# A Helical Minibinder Against a Nitrospinota Phosphatase-Like Domain

A phenylalanine on a strand near the target's N-terminus lies against three separate helices of the starting binder. The target is a beta-lactamase hydrolase-like protein phosphatase-like domain-containing protein from a Nitrospinota bacterium, and the binder has 68 residues. All structures and effects here are computed predictions and may not reflect real binding.

Target sequence: MEYFELAENLVFGRQPGRKDMQTLADQGIRTLVNVRMADEEEPELPPDAEREAAHELGMNFVHIPVNAANISDELSGEIHQKLSEARKDGPVYVH

Starting binder: MSEARKEVVKILLRRAEVPEEEITDELVDAFLEAEDKGSFKERIEKFSKLVKSPKMAEIVEKFKERNQ

The two are predicted to dock like this:
């Protein structure tokens, strides 16, 4: 799976499909962070299905929906805090 | 919604300690476009023109290593 390593245990890449999630788990990803809106059309996996697949593969899952209407200093701080906590457990993949 | 993902990329780059003056719309767009199925060489050339800090150079070099 192609992704950018932005910092220690922090990577960024495209939305994973079901096969991609297995690949990410094999690559050592410990946490998936989905920042997409739940009402996004035609997702690779809906957030609930992604959560289930992540847990089946032994990965943690966090959903922090972000759009232009809700981005704020407060939301940016929440993202920072959740990423900081997750990175303590190992590599975090954000999409 | 590409605007939301642009904001997330900016947040991630700030957390990665990329200098704020380097976090331009052009750089952020390059990150989002690098997820495309375009030629690896074309994607690397675009980044090469935008990289100014040692931190960004490190990020791009690791991306190159992962893909070849």
């Amino acid at each position: 799976m192609e992704y950018f390593e932005l910092a220690e245990n922090l990577v960024f890449g495209r939305q994973p499909g079901r096969k991609d999630m297995q690949t990410l788990a094999d690559q050592g990803i410990r946490t998936l962070v989905n920042v997409r809106m739940a009402d996004e059309e035609e997702p690779e996996l809906p957030p609930d299905a992604e959560r289930e697949a992540a847990h089946e593969l032994g990965m943690n899952f966090v959903h922090i929906p972000v759009n232009a209407a809700n981005i704020s200093d407060e939301l940016s701080g929440e993202i920072h805090q959740k990423l900081s906590e997750a990175r303590k457990d190992g590599p975090v993949y954000v999409h | 919604m590409s605007e939301a993902r642009k904001e997330v990329v900016k947040i991630l780059l700030r957390r990665a300690e990329v200098p704020e003056e380097e976090i331009t719309d052009e750089l952020v767009d390059a990150f989002l476009e690098a997820e495309d199925k375009g030629s690896f060489k074309e994607r690397i050339e675009k980044f090469s023109k935008l990289v100014k800090s040692p931190k960004m150079a490190e990020i791009v070099e690791k991306f190159k290593e992962r893909n070849q």

That residue, Phe4, forms a hydrophobic surface with the target's Leu6 and Phe12, bordered by its charged Glu2, Glu5 and Arg36. Each candidate carries substitutions in the binder and is compared with the incumbent, the best design so far.

## The strand surface and its borders

There is reason to expect that Phe31Val weakens binding. Phe31, in the binder's second helix, rests on the target's Phe4 and Leu6. The candidate cannot be placed reliably on the target, perhaps because valine is too short to replace the ring.

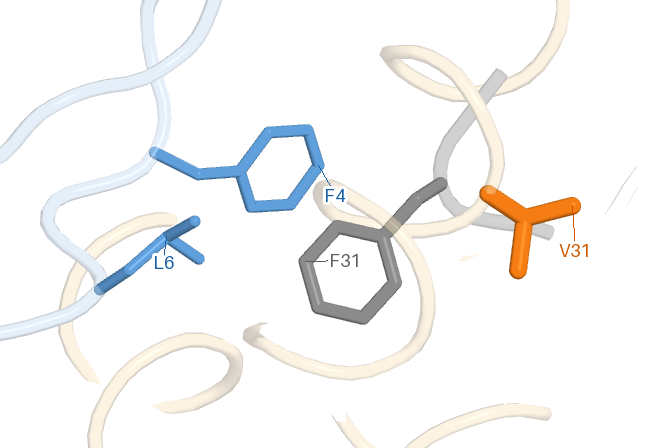
Phe31Val overlaid on the earlier pose near target Phe4 and Leu6, with the old side chain gray, the new one orange and target residues blue. Only one of the repeated predictions is pictured each time, with dashes for its possible hydrogen bonds; the text goes by what most predictions agree on, which may be fewer bonds.

The predicted outcome of Lys62Tyr is a loss of binding. Lys62, in the binder's fourth helix, lies against the target's Glu5 and forms a salt bridge with it. Neutral tyrosine cannot supply that pairing, which may explain why the pose becomes uncertain.

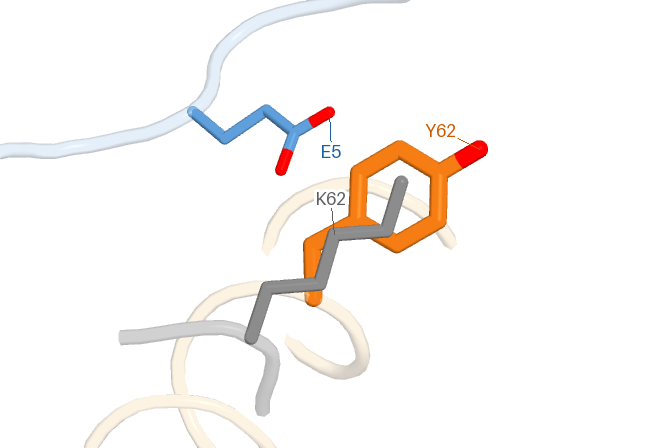
Lys62Tyr beside target Glu5.

Scoring Phe31Thr suggests poorer binding in the model. Again no dependable pose emerges. Threonine is as short as valine and more polar, so it probably covers the target's Phe4 and Leu6 poorly.

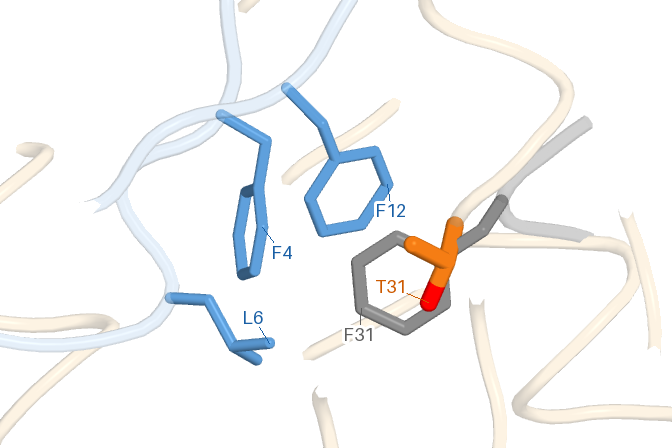
Phe31Thr with target Phe4, Leu6 and Phe12.

Arg5Met/Phe63Tyr is expected to weaken binding. Arg5, in the binder's first helix, touches the target's Phe12 and the like-charged Arg36, while Phe63, in its fourth, meets target Phe4. The pair removes a charge and adds a hydroxyl, but the complex is unresolved and neither substitution can be singled out.

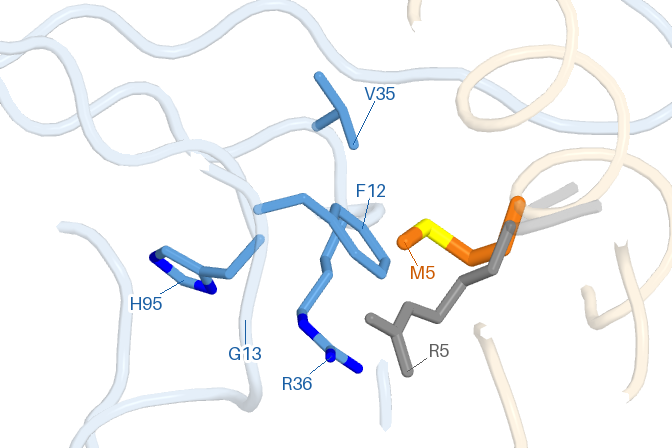
Arg5Met with target Phe12, Gly13 and Arg36.

The computed outcome of Ala4Leu is a loss of binding. Ala4, in the binder's first helix, sits against the target's loop residue Asn67. Leucine may be too bulky there, although no reliable pose is available to show it.

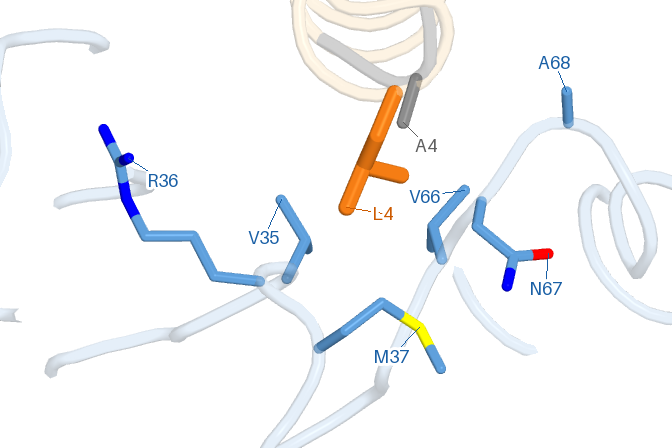
Ala4Leu overlaid on the earlier pose near target Val66, Asn67 and Ala68.

Scoring Phe31Tyr points to poorer predicted binding. The ring survives, yet the placement is doubtful, possibly because the hydroxyl fits badly beside the target's Phe4 and Leu6. With the valine and threonine results, this implies a preference for a large, wholly nonpolar side chain.

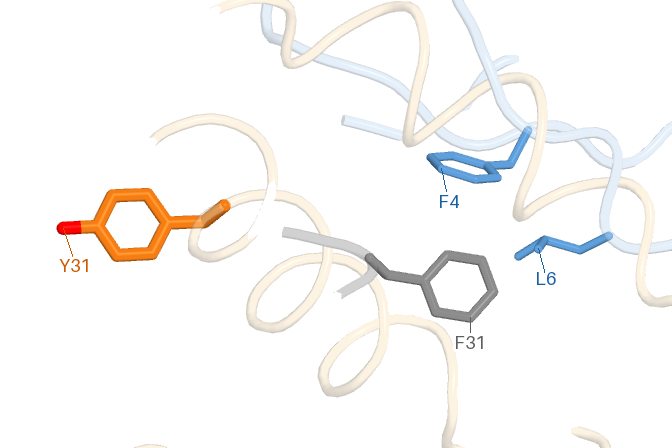
Phe31Tyr overlaid on the earlier pose near target Phe4 and Leu6.

There is reason to expect that Leu12Phe makes binding weaker. Leu12, in the binder's first helix, fits among the target's Leu6, Phe12 and Val94. The candidate has no settled pose, and a rigid ring may be more than this space accepts.

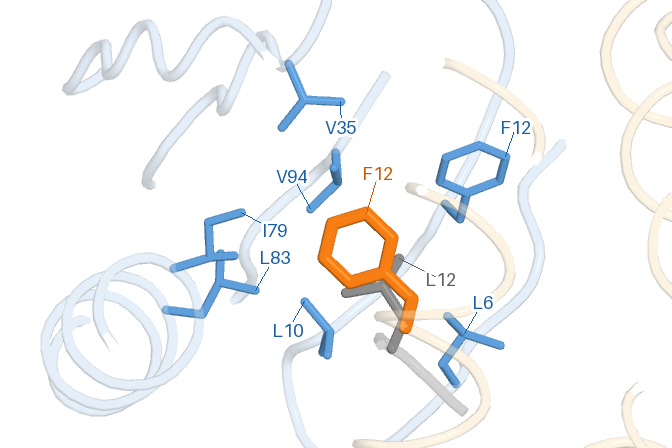
Leu12Phe among target Leu6, Phe12 and Val94.

The modelled outcome of Arg5Ile is a loss of binding. Isoleucine removes the like charge beside the target's Arg36, but yields no trustworthy complex. Arginine's reach across target Phe12 and its polar tip may outweigh any repulsion.

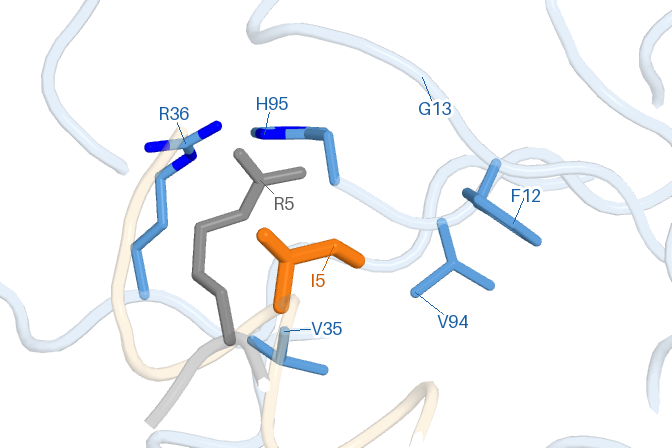
Arg5Ile with target Phe12, Gly13 and Arg36.

Scoring Arg66Ser suggests poorer predicted binding. Arg66, in the binder's fourth helix, lies on the target's Tyr3, hydrogen-bonds to it and pairs with its Glu5. Serine is probably too short for these contacts, but with the pose uncertain, their role in the result is unproven. The starting design remains the incumbent.

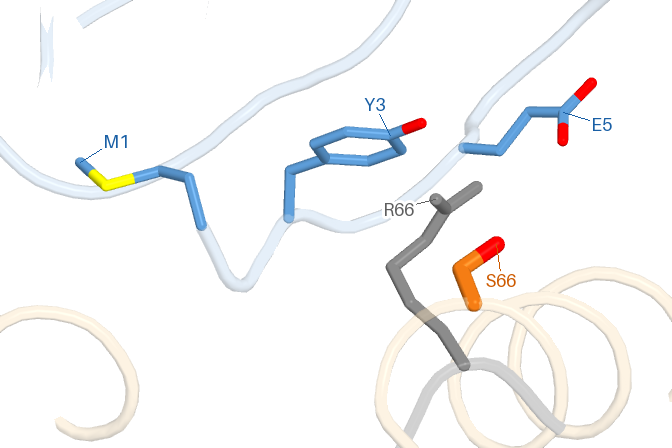
Arg66Ser near target Tyr3 and Glu5.

## The middle helices and their partners

There is reason to expect that Glu35Val makes binding much stronger. In the binder's second helix, Glu35 touches the target's Gly13 and Arg14. Valine keeps both contacts and adds the target's Phe4 and Phe12, so the gain plausibly comes from replacing a carboxylate with a nonpolar group beside two rings.

The interface also shifts. Binder Phe31 now reaches target Phe12, binder Ile59 meets target Phe4, and binder Ser39 hydrogen-bonds to target Glu2. The first helix loses its contacts with target Ile79 and Val94 and its hydrogen bond to target His80. This candidate becomes the incumbent.

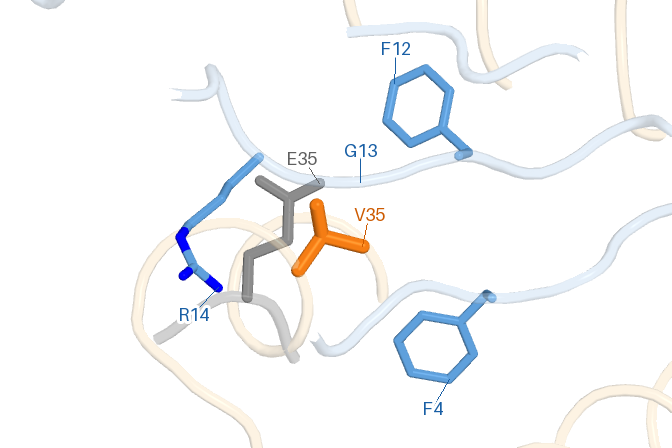
Glu35Val with target Phe4, Phe12, Gly13 and Arg14.

The predicted outcome of Ala34Arg/Lys62Leu is a large loss of binding. A long, charged residue replaces the binder's small Ala34 against target Phe4, and leucine removes the charge that pairs with target Glu5. Either could account for the absence of a credible pose.

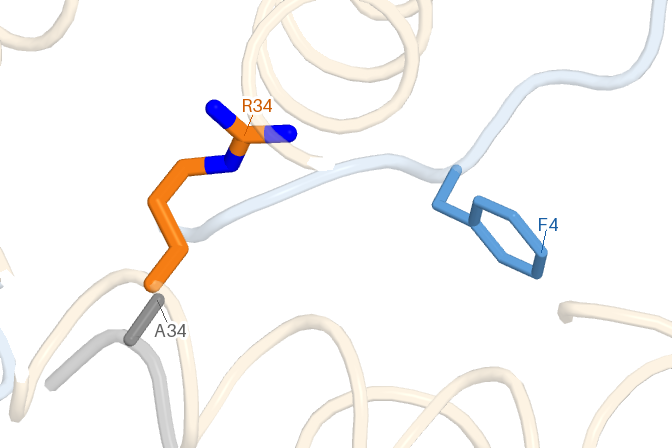
Ala34Arg beside target Phe4.

Scoring Phe40Arg suggests better predicted binding. Neither residue at this binder loop position touches the target consistently, although binder Arg66 regains its salt bridge with target Glu5. The effect appears indirect, and the contacts do not establish its cause. The substitution is carried forward.

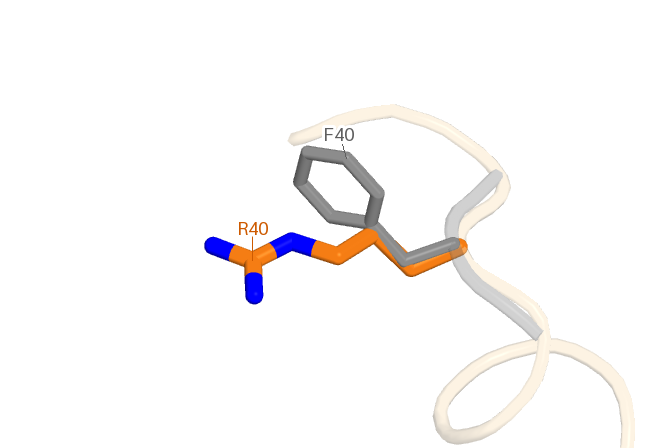
Phe40Arg, with no target residue near enough to be drawn.

Phe47Leu/Arg66Glu is expected to strengthen binding. In the binder's third helix, leucine maintains the contact with target Phe4. Glu66 gives up arginine's contacts with target Tyr3 and Glu5, while binder Lys62 gains packing against Glu5. The Arg66 salt bridge thus seems dispensable in this background. Neither substitution can be credited alone, and both enter the incumbent.

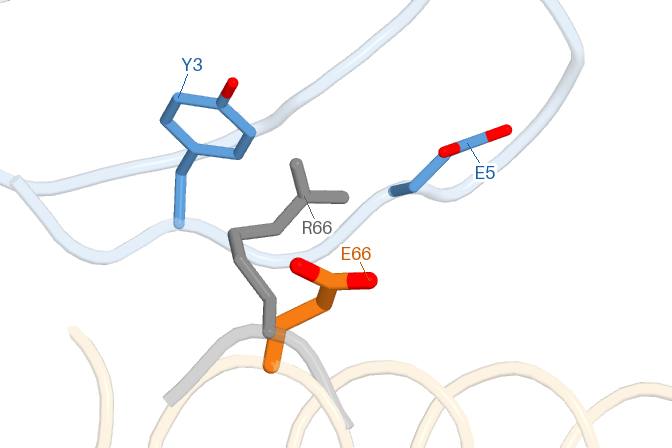
Arg66Glu near target Tyr3 and Glu5.

## The first helix and the aromatic contacts

The computed outcome of Arg15Gln/Phe31Met is a loss of binding. Arg15, in the binder's first helix, rests on target His80. Glutamine keeps that contact, adds target Leu10 and Leu83, and hydrogen-bonds to target Ser84 and the His80 backbone. Other first-helix residues also gain packing.

Met31, however, retains only target Phe4, losing Leu6 and Phe12, and binder Val35 slips from target Phe12 and Arg14. Thinner coverage of the strands would fit the earlier results at position 31, although the two substitutions are not separated.

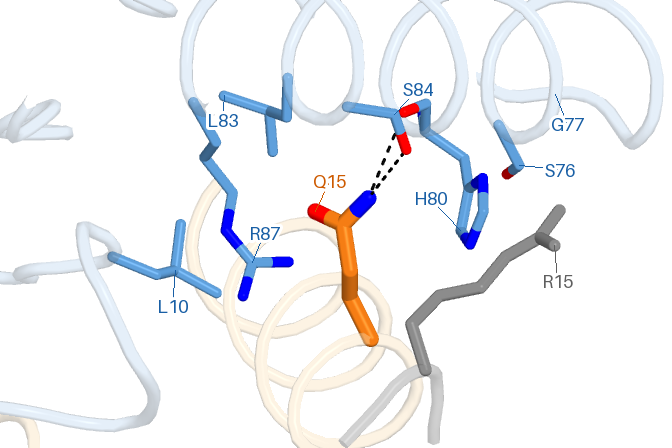
Arg15Gln with target Leu10, His80, Leu83 and Ser84.

Scoring Arg5Ser suggests much poorer predicted binding. In the incumbent, Arg5 lies on the target's Phe12 and Arg36 and hydrogen-bonds to the backbone of its Gly13. Serine only grazes Arg36. New hydrogen bonds from binder Arg15 to target His80 and Ser84 evidently do not compensate. As with isoleucine, arginine's length and hydrogen bonding seem worth the nearby like charge.

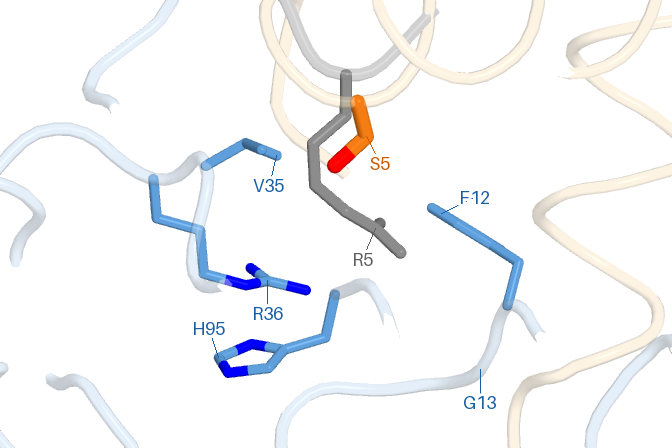
Arg5Ser with target Phe12, Gly13 and Arg36.

There is reason to expect that Phe63Trp makes binding weaker. The binder's Phe63 spans the target's Glu2, Tyr3 and Phe4. Tryptophan hydrogen-bonds to Glu2 but packs only against Phe4, and binder Val35 loses target Arg14. The larger ring probably fits this stretch less closely.

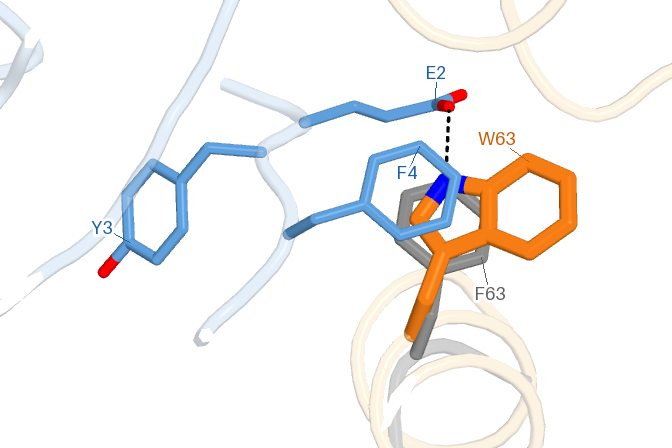
Phe63Trp with target Glu2, Tyr3 and Phe4.

The modelled outcome of Val8His is a loss of binding. Val8, in the binder's first helix, touches the target's Val35 and Val66, and histidine keeps only the former. Binder Ala4 also loses target Val66, and binder Phe31 loses target Leu6, which binder Ala16 now touches. A larger, polar ring seems ill suited to this aliphatic patch.

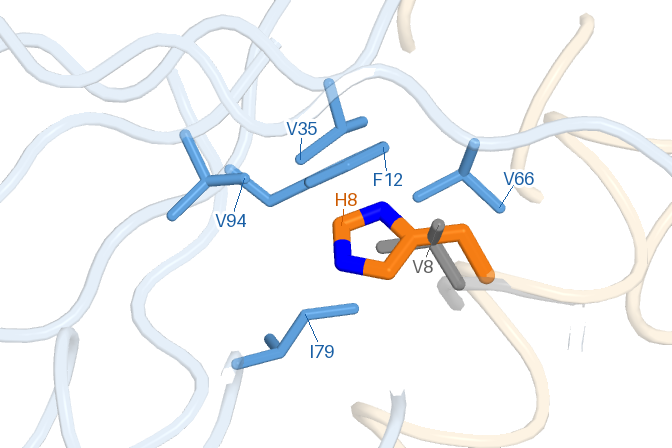
Val8His with target Phe12, Val35 and Val66.

## The interface as a whole

The best design carries Glu35Val/Phe40Arg/Phe47Leu/Arg66Glu. Its interface is modelled with confidence, and it is predicted to bind far better than the starting design.

Final binder: MSEARKEVVKILLRRAEVPEEEITDELVDAFLEAVDKGSRKERIEKLSKLVKSPKMAEIVEKFKEENQ

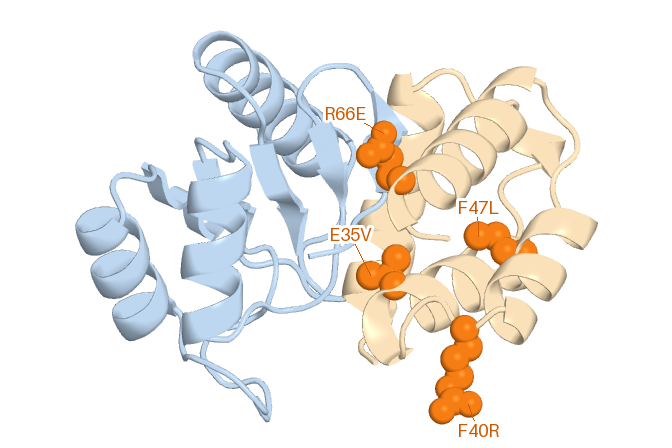
The final complex, with the target pale blue, the binder pale orange and the side chains that differ from the start as orange spheres.

The predictions favor close nonpolar coverage of the target's Phe4, Leu6 and Phe12. In the binder, this means phenylalanine at 31 and 63, leucine at 12 and, most clearly, valine in place of glutamate at 35, supported by Ala34, Leu47 and Ile59. Beside the target's Val35, Val66 and Asn67, they favor the binder's compact Ala4 and Val8.

Among polar contacts, they favor binder Arg5 reaching the target's Gly13 backbone and binder Lys62 pairing with target Glu5. Arginine at binder position 40 is preferred for unclear reasons, and glutamate at 66 is supported only alongside Leu47. The predictions argue against shortening or hydroxylating the binder's Phe31, enlarging its residues 4, 8, 12 or 63, removing its Arg5 or Lys62, and trading packing on the target's strands for hydrogen bonds at the margins.